The target is a metal-binding protein from Pseudomonadota; the sequence may be one domain of it.

Target sequence: MTTWITICDTCKREDWDSASGRTDGEALAALVEAAPRGESVRVRRTSCLMGCDHGCNVAVQAAGKLAYTLGRFEPTEDAAAAIVGYATLHAATETGRVPYREWPAGVKGHFVTRHPPLPE

The first reference, a 66-residue minibinder: GPEALYEAFRRYVKQGGPPSREQREIIRFLYENQEEVEKSEAGLDALDDLFDRFESAHEIERIIAQ

Structure prediction before any mutation:
């Protein structure tokens, strides 16, 4: 079962306008794409998740499973590793439910929304 | 003590429905003190339940702002 990480590459943090010239979302997406992961986790980009205020947002989704929106990430290697770690755990579940106790430390405090599975 | 608070929260979760004023204070404590709460098994159980009970951080924040 494949879990997808969808990264909004148009997201900007409040202090975005730094010297990089890239959005915070583009920077996070590149870090997540470069992060080691197994075959059960895939990464894609999208240009709008409508939750870009104050931080980078990602969606963690798999067919038939609960989906999660996580947010307020800084574009760092630690954030990318935490997101990949969460998606790896999500992929191993049958329902998509990852209990709080299992969340990587870098994901704690970044929960935004849980969504029901898409109907078939 | 904190164990009594965790037990009261577990009862709230089983009960369902809108929280009382006292139950909102329990939710506030759990949400605002996660690092401390997770140091015990009972606290971890409560946090598992908190994030299972509510569908969004906004929902939790709305409740504790009342």
């Amino acid at each position: 079962m494949t879990t997808w990480i969808t990264i909004c590459d148009t997201c900007k943090r409040e202090d975005w306008d730094s010297a990089s010239g890239r959005t915070d979302g583009e920077a996070l997406a590149a870090l997540v794409e470069a992060a080691p992961r197994g075959e059960s986790v895939r990464v894609r980009r999208t240009s709008c998740l409508m939750g870009c205020d104050h931080g980078c947002n990602v969606a963690v989704q798999a067919a038939g499973k609960l989906a999660y929106t996580l947010g307020r990430f800084e574009p760092t290697e630690d954030a990318a590793a935490a997101i990949v770690g969460y998606a790896t755990l999500h992929a191993a579940t049958e329902t998509g439910r990852v209990p709080y106790r299992e969340w990587p430390a870098g994901v704690k405090g970044h929960f935004v929304t849980r969504h029901p599975p898409l109907p078939e | 003590g904190p164990e009594a608070l965790y037990e009261a929260f577990r009862r709230y979760v089983k009960q369902g429905g809108p929280p009382s004023r006292e139950q909102r204070e329990i939710i506030r404590f759990l949400y605002e003190n996660q690092e401390e709460v997770e140091k015990s098994e009972a606290g971890l159980d409560a946090l598992d339940d908190l994030f299972d009970r509510f569908e969004s951080a906004h929902e939790i924040e709305r409740i504790i702002a009342q």

Every structure below, and every gain, loss or lack of change, is a computational estimate and not a laboratory measurement.

## Mutant 1: F54D

This mutant carries F54D, near the end of the binder's helix 3. It underperforms the reference in silico by a wide margin, and the starting design remains the reference. In the reference, F54 meets the target only through its backbone, which H-bonds to target R114. The mutant has no reliably predicted placement, so its new contacts can't be read. A likely reason is that a charge replaces a large hydrophobic side chain, which may matter to the binder's own packing.

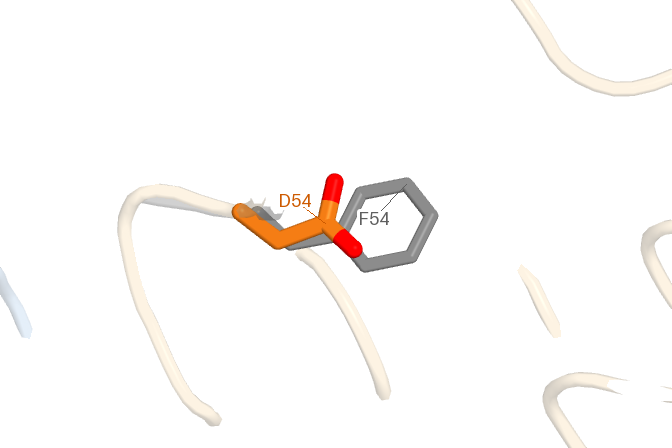
Close-up of F54D, with the old side chain in gray and the new one in orange; target residues would be blue, but none is close enough to be drawn. Throughout, dashed lines are the polar contacts of just the one model drawn; a bond that most other predictions lack is treated as absent in the text.

## Mutant 2: L44Q

L44Q sits in the middle of the binder's helix 3. The mutation is predicted to weaken binding, and the reference is unchanged. L44 rests against target Y100 and R101; Q44 keeps only R101. Nearby, binder E38 loses its contacts with Y100 and sits against K108, while binder E41 loses its salt bridge with R101. Polar glutamine is probably a poorer partner than leucine for the aromatic ring of Y100.

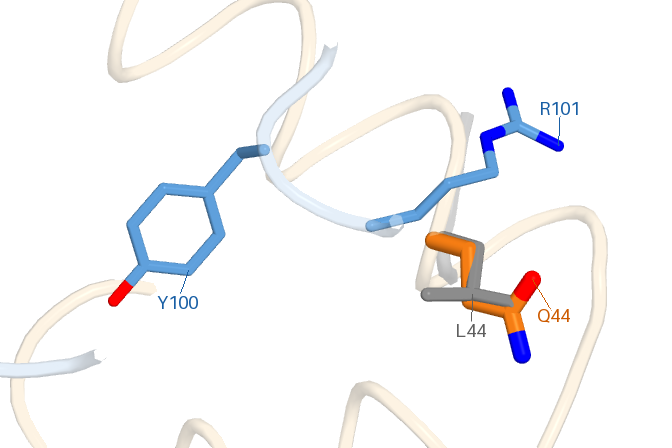
Close-up of L44Q, with target residues Y100 and R101.

## Mutant 3: V37L, E55G

Two mutations come together here: V37L in the binder's helix 2 and E55G in the loop after helix 3. The pair is expected to hurt badly, and the starting design is still the reference. V37 has no lasting contact with the target, while the backbone of E55 H-bonds to the backbone of target R114. The model can't place this mutant with confidence. Glycine removes a side chain and makes the loop more flexible, which may contribute, but the two mutations aren't separated.

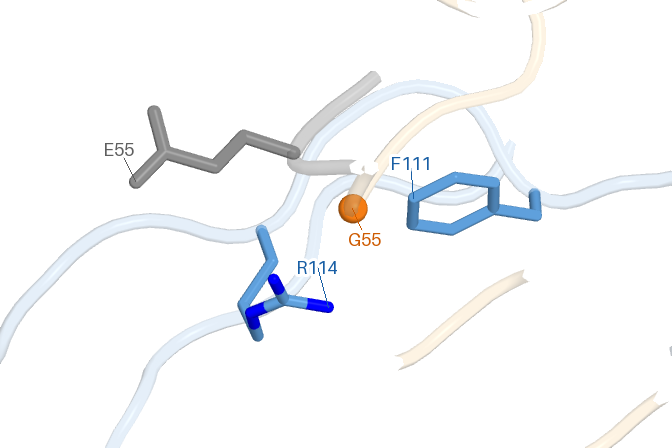
Close-up of E55G, with the mutant laid onto the reference's pose and target residues F111 and R114.

## Mutant 4: F54L, A57D

F54L, at the end of helix 3, is combined with A57D, at the start of the binder's helix 4. The mutant outperforms the reference in silico, and both mutations are carried forward. L54 has no steady contact with the target. A57 touches target F111 and pairs with the backbone of V112; D57 instead pairs with the backbone of F111, and its side chain H-bonds to the backbone of G109, H110 and F111. An acidic side chain can satisfy exposed backbone in a way alanine can't, which plausibly helps. This comparison alone can't divide the credit.

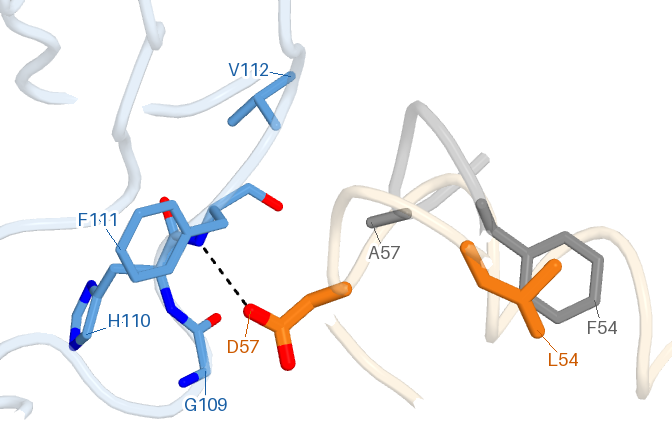
Close-up of A57D and F54L, with target residues G109, H110, F111 and V112.

## Mutant 5: L44D

L44D returns to the middle of helix 3, now in the new reference. It is predicted to weaken binding strongly, and the mutation is dropped. D44 gains a salt bridge with target R101 but loses L44's contact with Y100, and binder E41 gives up its own salt bridge with R101. The new charge pair seems not to make up for the lost hydrophobic contact.

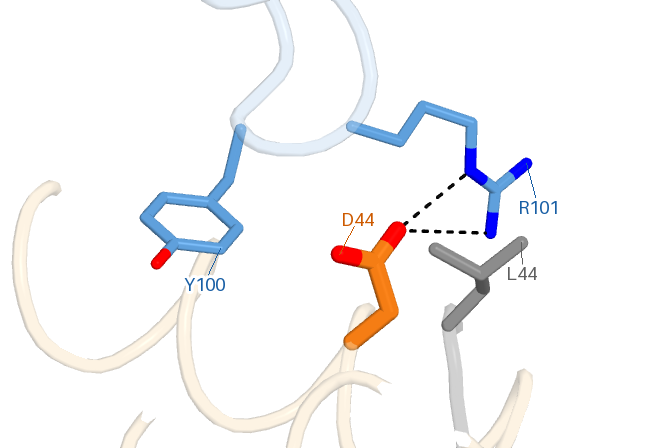
Close-up of L44D, with target residues Y100 and R101.

## Mutant 6: E38I

E38I lies in the binder's helix 2. The mutant underperforms in silico, and the reference stays as it was. E38 H-bonds to target Y100 and forms a salt bridge with K108. I38 has only a marginal contact with Y100 and none with K108. Isoleucine has no charge to offer the lysine, which is the likeliest reason for the loss.

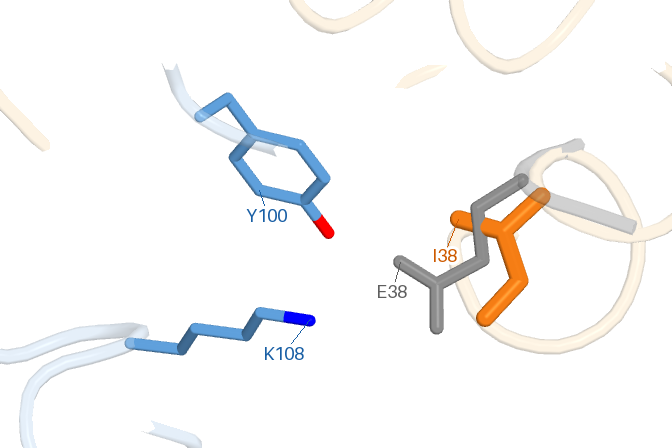
Close-up of E38I, with target residues Y100 and K108.

## Mutant 7: D57A

D57A puts alanine back at the start of helix 4 while leaving L54 in place. It is expected to hurt badly, and D57 is kept. The side chain's H-bonds to the backbone of target G109, H110 and F111 disappear; A57 touches F111 and V112 and pairs with the backbone of V112. With L54 present, this isolates the value of D57, probably because alanine has no polar group to replace those H-bonds. It leaves open what F54L does by itself.

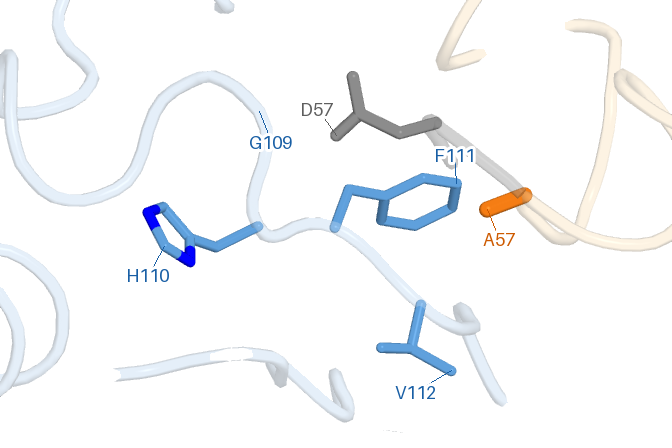
Close-up of D57A, with target residues G109, H110, F111 and V112.

## Mutant 8: D48T, D52Y

This mutant changes two acidic positions in helix 3, D48T and D52Y. It underperforms by a wide margin in silico, and neither mutation is kept. D48 has a salt bridge with target R101, and D52 has salt bridges with R97 and R114. T48 turns to R97, P99 and Y100, while Y52 reaches Y68, Y86, V98, W103 and F111. The whole pose shifts, and binder Q34 and E38 lose their target contacts. Two negative charges vanish beside several arginines, a plausible cause, though the effects can't be assigned separately.

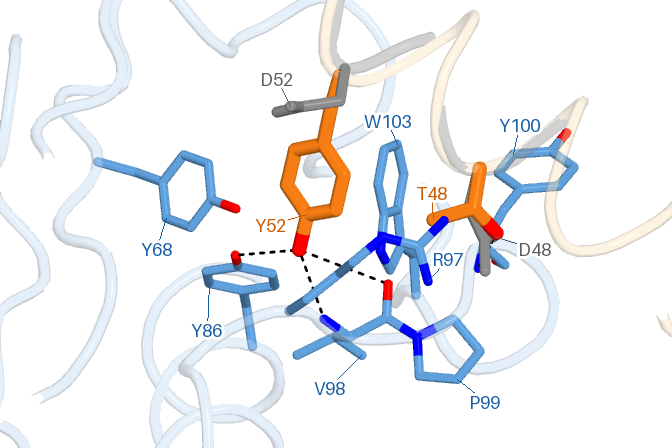
Close-up of D52Y and D48T, with the old binder laid onto the new pose and target residues Y68, Y86, R97, V98, P99, Y100 and W103.

## Mutant 9: L5K, E55Q

L5K in the binder's helix 1 is paired with E55Q in the loop. The pair is predicted to weaken binding, so the reference keeps L5 and E55. Position 5 has no steady target contact before or after. E55 forms a salt bridge with target R114; Q55 moves to Y68, W103 and F111, and neighboring S56 and D57 lose contacts. Neutral glutamine can't keep the salt bridge, which may explain part of the loss, but L5K can't be ruled out as a contributor.

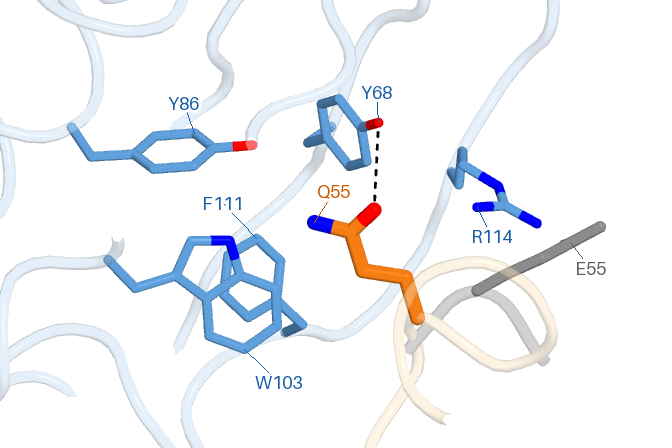
Close-up of E55Q, with target residues Y68, Y86, W103, F111 and R114.

## Mutant 10: F51L

F51L is in the second half of helix 3. The mutation is expected to hurt strongly, and F51 stays. F51 lies against target Y100 and W103. L51 touches both and adds F111, so a count of neighbors doesn't explain the result. Leucine is smaller and lacks an aromatic ring, which may make it a weaker partner for these aromatic residues.

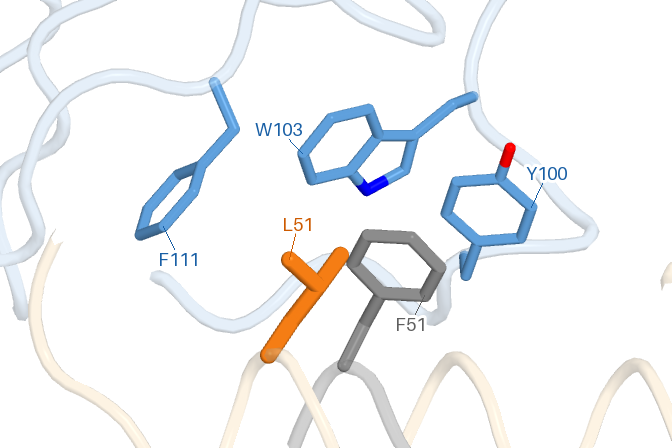
Close-up of F51L, with target residues Y100, W103 and F111.

## Mutant 11: L47A

L47A trims a side chain in the middle of helix 3. The mutant falls far behind the reference in silico, and L47 is retained. Both L47 and A47 touch target Y100, but binder L44 loses its own contact with that tyrosine. Alanine's much smaller hydrophobic surface probably leaves Y100 less well covered.

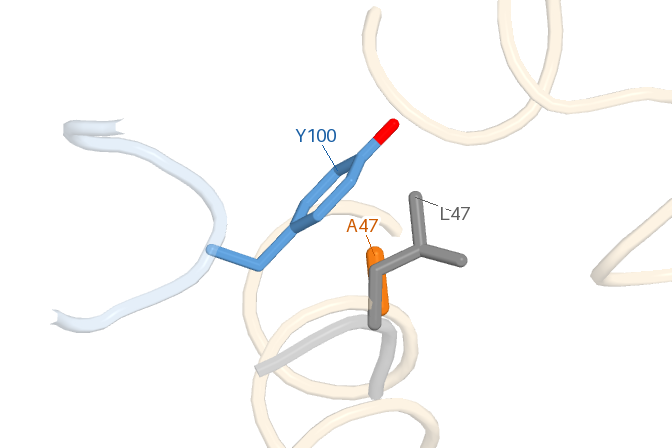
Close-up of L47A, with target residue Y100.

## Mutant 12: D52Q, E55Y

D52Q in helix 3 and E55Y in the loop are tried together. The mutant underperforms in silico, and the reference doesn't change. D52 has salt bridges with target R97 and R114; Q52 keeps an H-bond to R97 and its backbone H-bond to R114. E55 gives up its salt bridge with R114, and Y55 rests against T113 and R114. Losing two acidic groups next to arginines is the likely problem, with no way to tell which matters more.

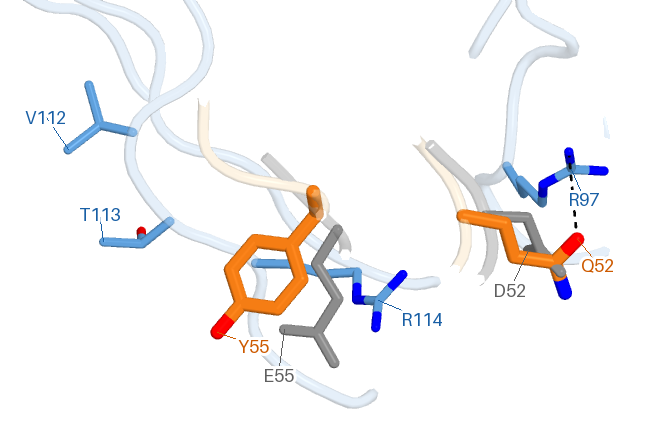
Close-up of D52Q and E55Y, with target residues R97, V112, T113 and R114.

## Mutant 13: E38D

E38D shortens an acidic side chain in helix 2. It outperforms the reference in silico, and D38 is carried forward. E38's H-bond to target Y100 and salt bridge with K108 are replaced by slight contacts with the same two residues. Binder D48 also switches its salt bridge from R101 to R97 and touches P99 and Y100. The contacts don't explain the gain: D38 keeps the negative charge, but D48 makes a similar switch in mutants that fare worse.

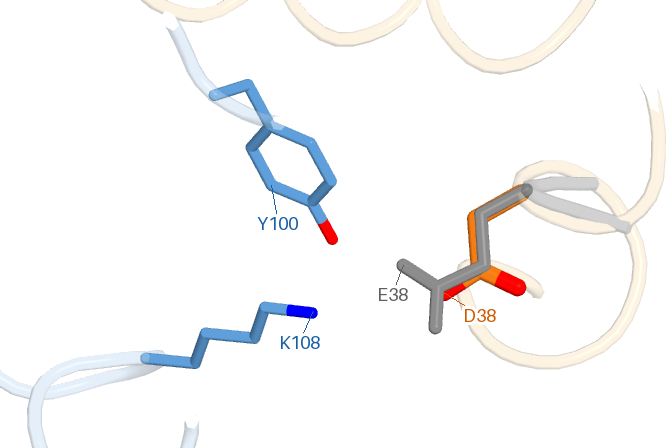
Close-up of E38D, with target residues Y100 and K108.

## Mutant 14: L54F, D57P

L54F restores phenylalanine at the end of helix 3, and D57P changes the start of helix 4. The combination is predicted to weaken binding severely, and the reference retains L54 and D57. L54 has no steady target contact, whereas D57 H-bonds to the backbone of target H110 and F111. The model offers no dependable pose for the mutant. Proline has no acidic group to replace D57's H-bonds, a likely factor, although L54F may also play a part.

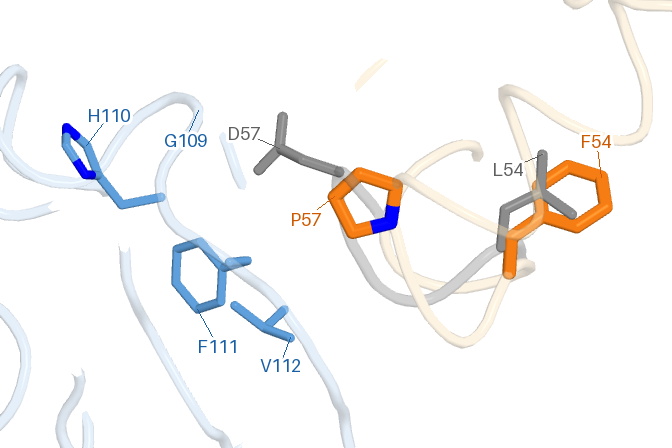
Close-up of D57P and L54F, with target residues G109, H110, F111 and V112.

## Mutant 15: F51R, D52L

F51R and D52L alter neighbors in helix 3. Together they are expected to hurt badly, and both are dropped. F51 touches target Y100 and W103, while D52 forms salt bridges with R97 and R114. No trustworthy pose is available for the mutant. The pair adds a positive charge and removes a negative one near target arginines, so repulsion is a reasonable inference.

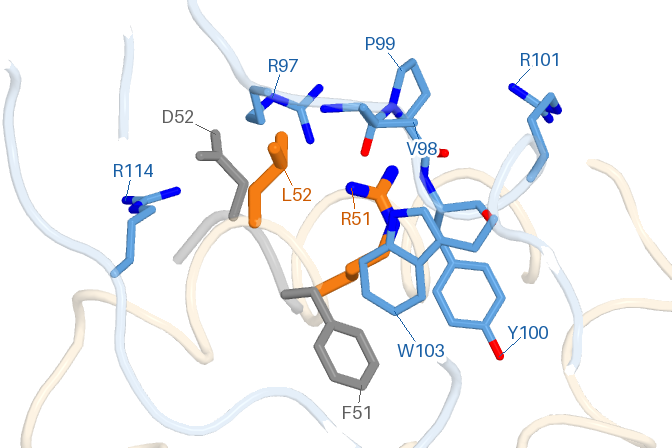
Close-up of D52L and F51R, with the mutant laid onto the reference's pose and target residues R97, V98, P99, Y100, R101, W103 and R114.

## Mutant 16: Q34F, L44E

Q34F in helix 2 is joined by L44E in helix 3. The mutant underperforms by a wide margin in silico, and the reference stands. Q34 H-bonds to target Y100, and L44 covers Y100 and R101. The mutant's placement is too uncertain to interpret. Phenylalanine can't replace the glutamine's side-chain H-bond, and glutamate puts a charge where leucine meets a tyrosine; either could contribute.

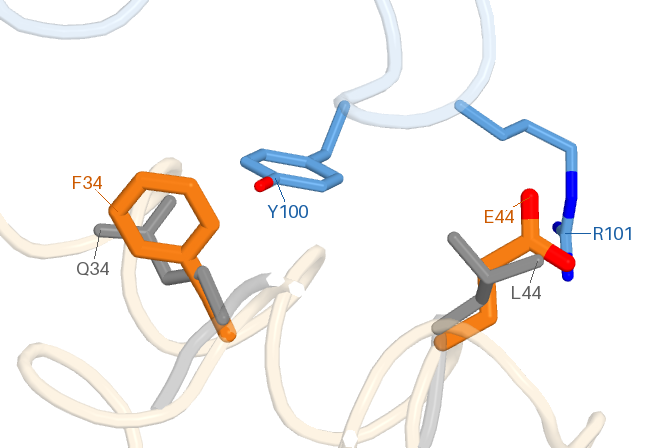
Close-up of Q34F and L44E, with the mutant laid onto the reference's pose and target residues Y100 and R101.

## Mutant 17: E41D, D52A

Both mutations, E41D and D52A, are in helix 3. The mutant is predicted to bind much more weakly, and neither change is adopted. D41 keeps E41's salt bridge with target R101. A52 keeps only the backbone H-bond to R114, losing the salt bridges with R97 and R114, and binder E55 also loses R114. The missing charge at position 52 is the more visible change, though the pair doesn't prove it is the cause.

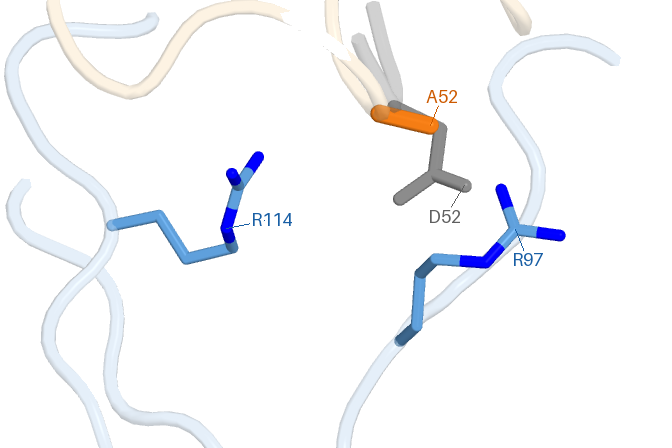
Close-up of D52A, with target residues R97 and R114.

## Final design and what this target wants

The best design is the reference from mutant 13, which carries F54L, A57D and E38D and is predicted to be far better than the start: GPEALYEAFRRYVKQGGPPSREQREIIRFLYENQEEVDKSEAGLDALDDLFDRLESDHEIERIIAQ

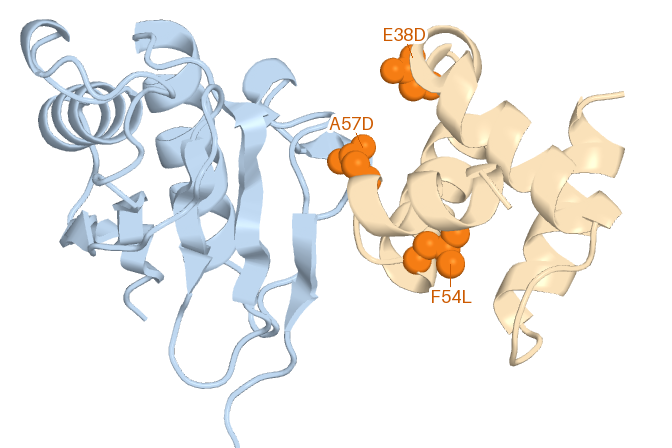
The whole final complex, with the target in pale blue, the binder in pale orange and the side chains that differ from the start as orange spheres.

The predictions favor a hydrophobic patch on helix 3 facing target Y100 and W103. Position 44 wants leucine: glutamine and aspartate each lose out alone, and glutamate fails in a pair. Position 47 wants more bulk than alanine, and position 51 favors phenylalanine over leucine.

Around that patch, target R97, R101 and R114 suit acidic side chains. Aspartate is favored at 52 and glutamate at 55, but every replacement there is tested in a pair, so their individual weight is uncertain. The same doubt applies to D48. At 38, aspartate beats glutamate and isoleucine does worse, which favors a short acidic residue near K108.

At the start of helix 4, D57 is the best-supported choice, reaching the backbone of target residues around F111; alanine there is much worse. Position 54 should avoid aspartate. Leucine is part of the best design, but its own contribution isn't isolated.

The main things to avoid are charged or polar residues in the patch against Y100, smaller side chains at 47 and 51, and the loss of acidic groups beside the arginines. A new contact is not enough by itself: L44D gains a salt bridge and F51L gains a neighbor, yet both are predicted to weaken binding.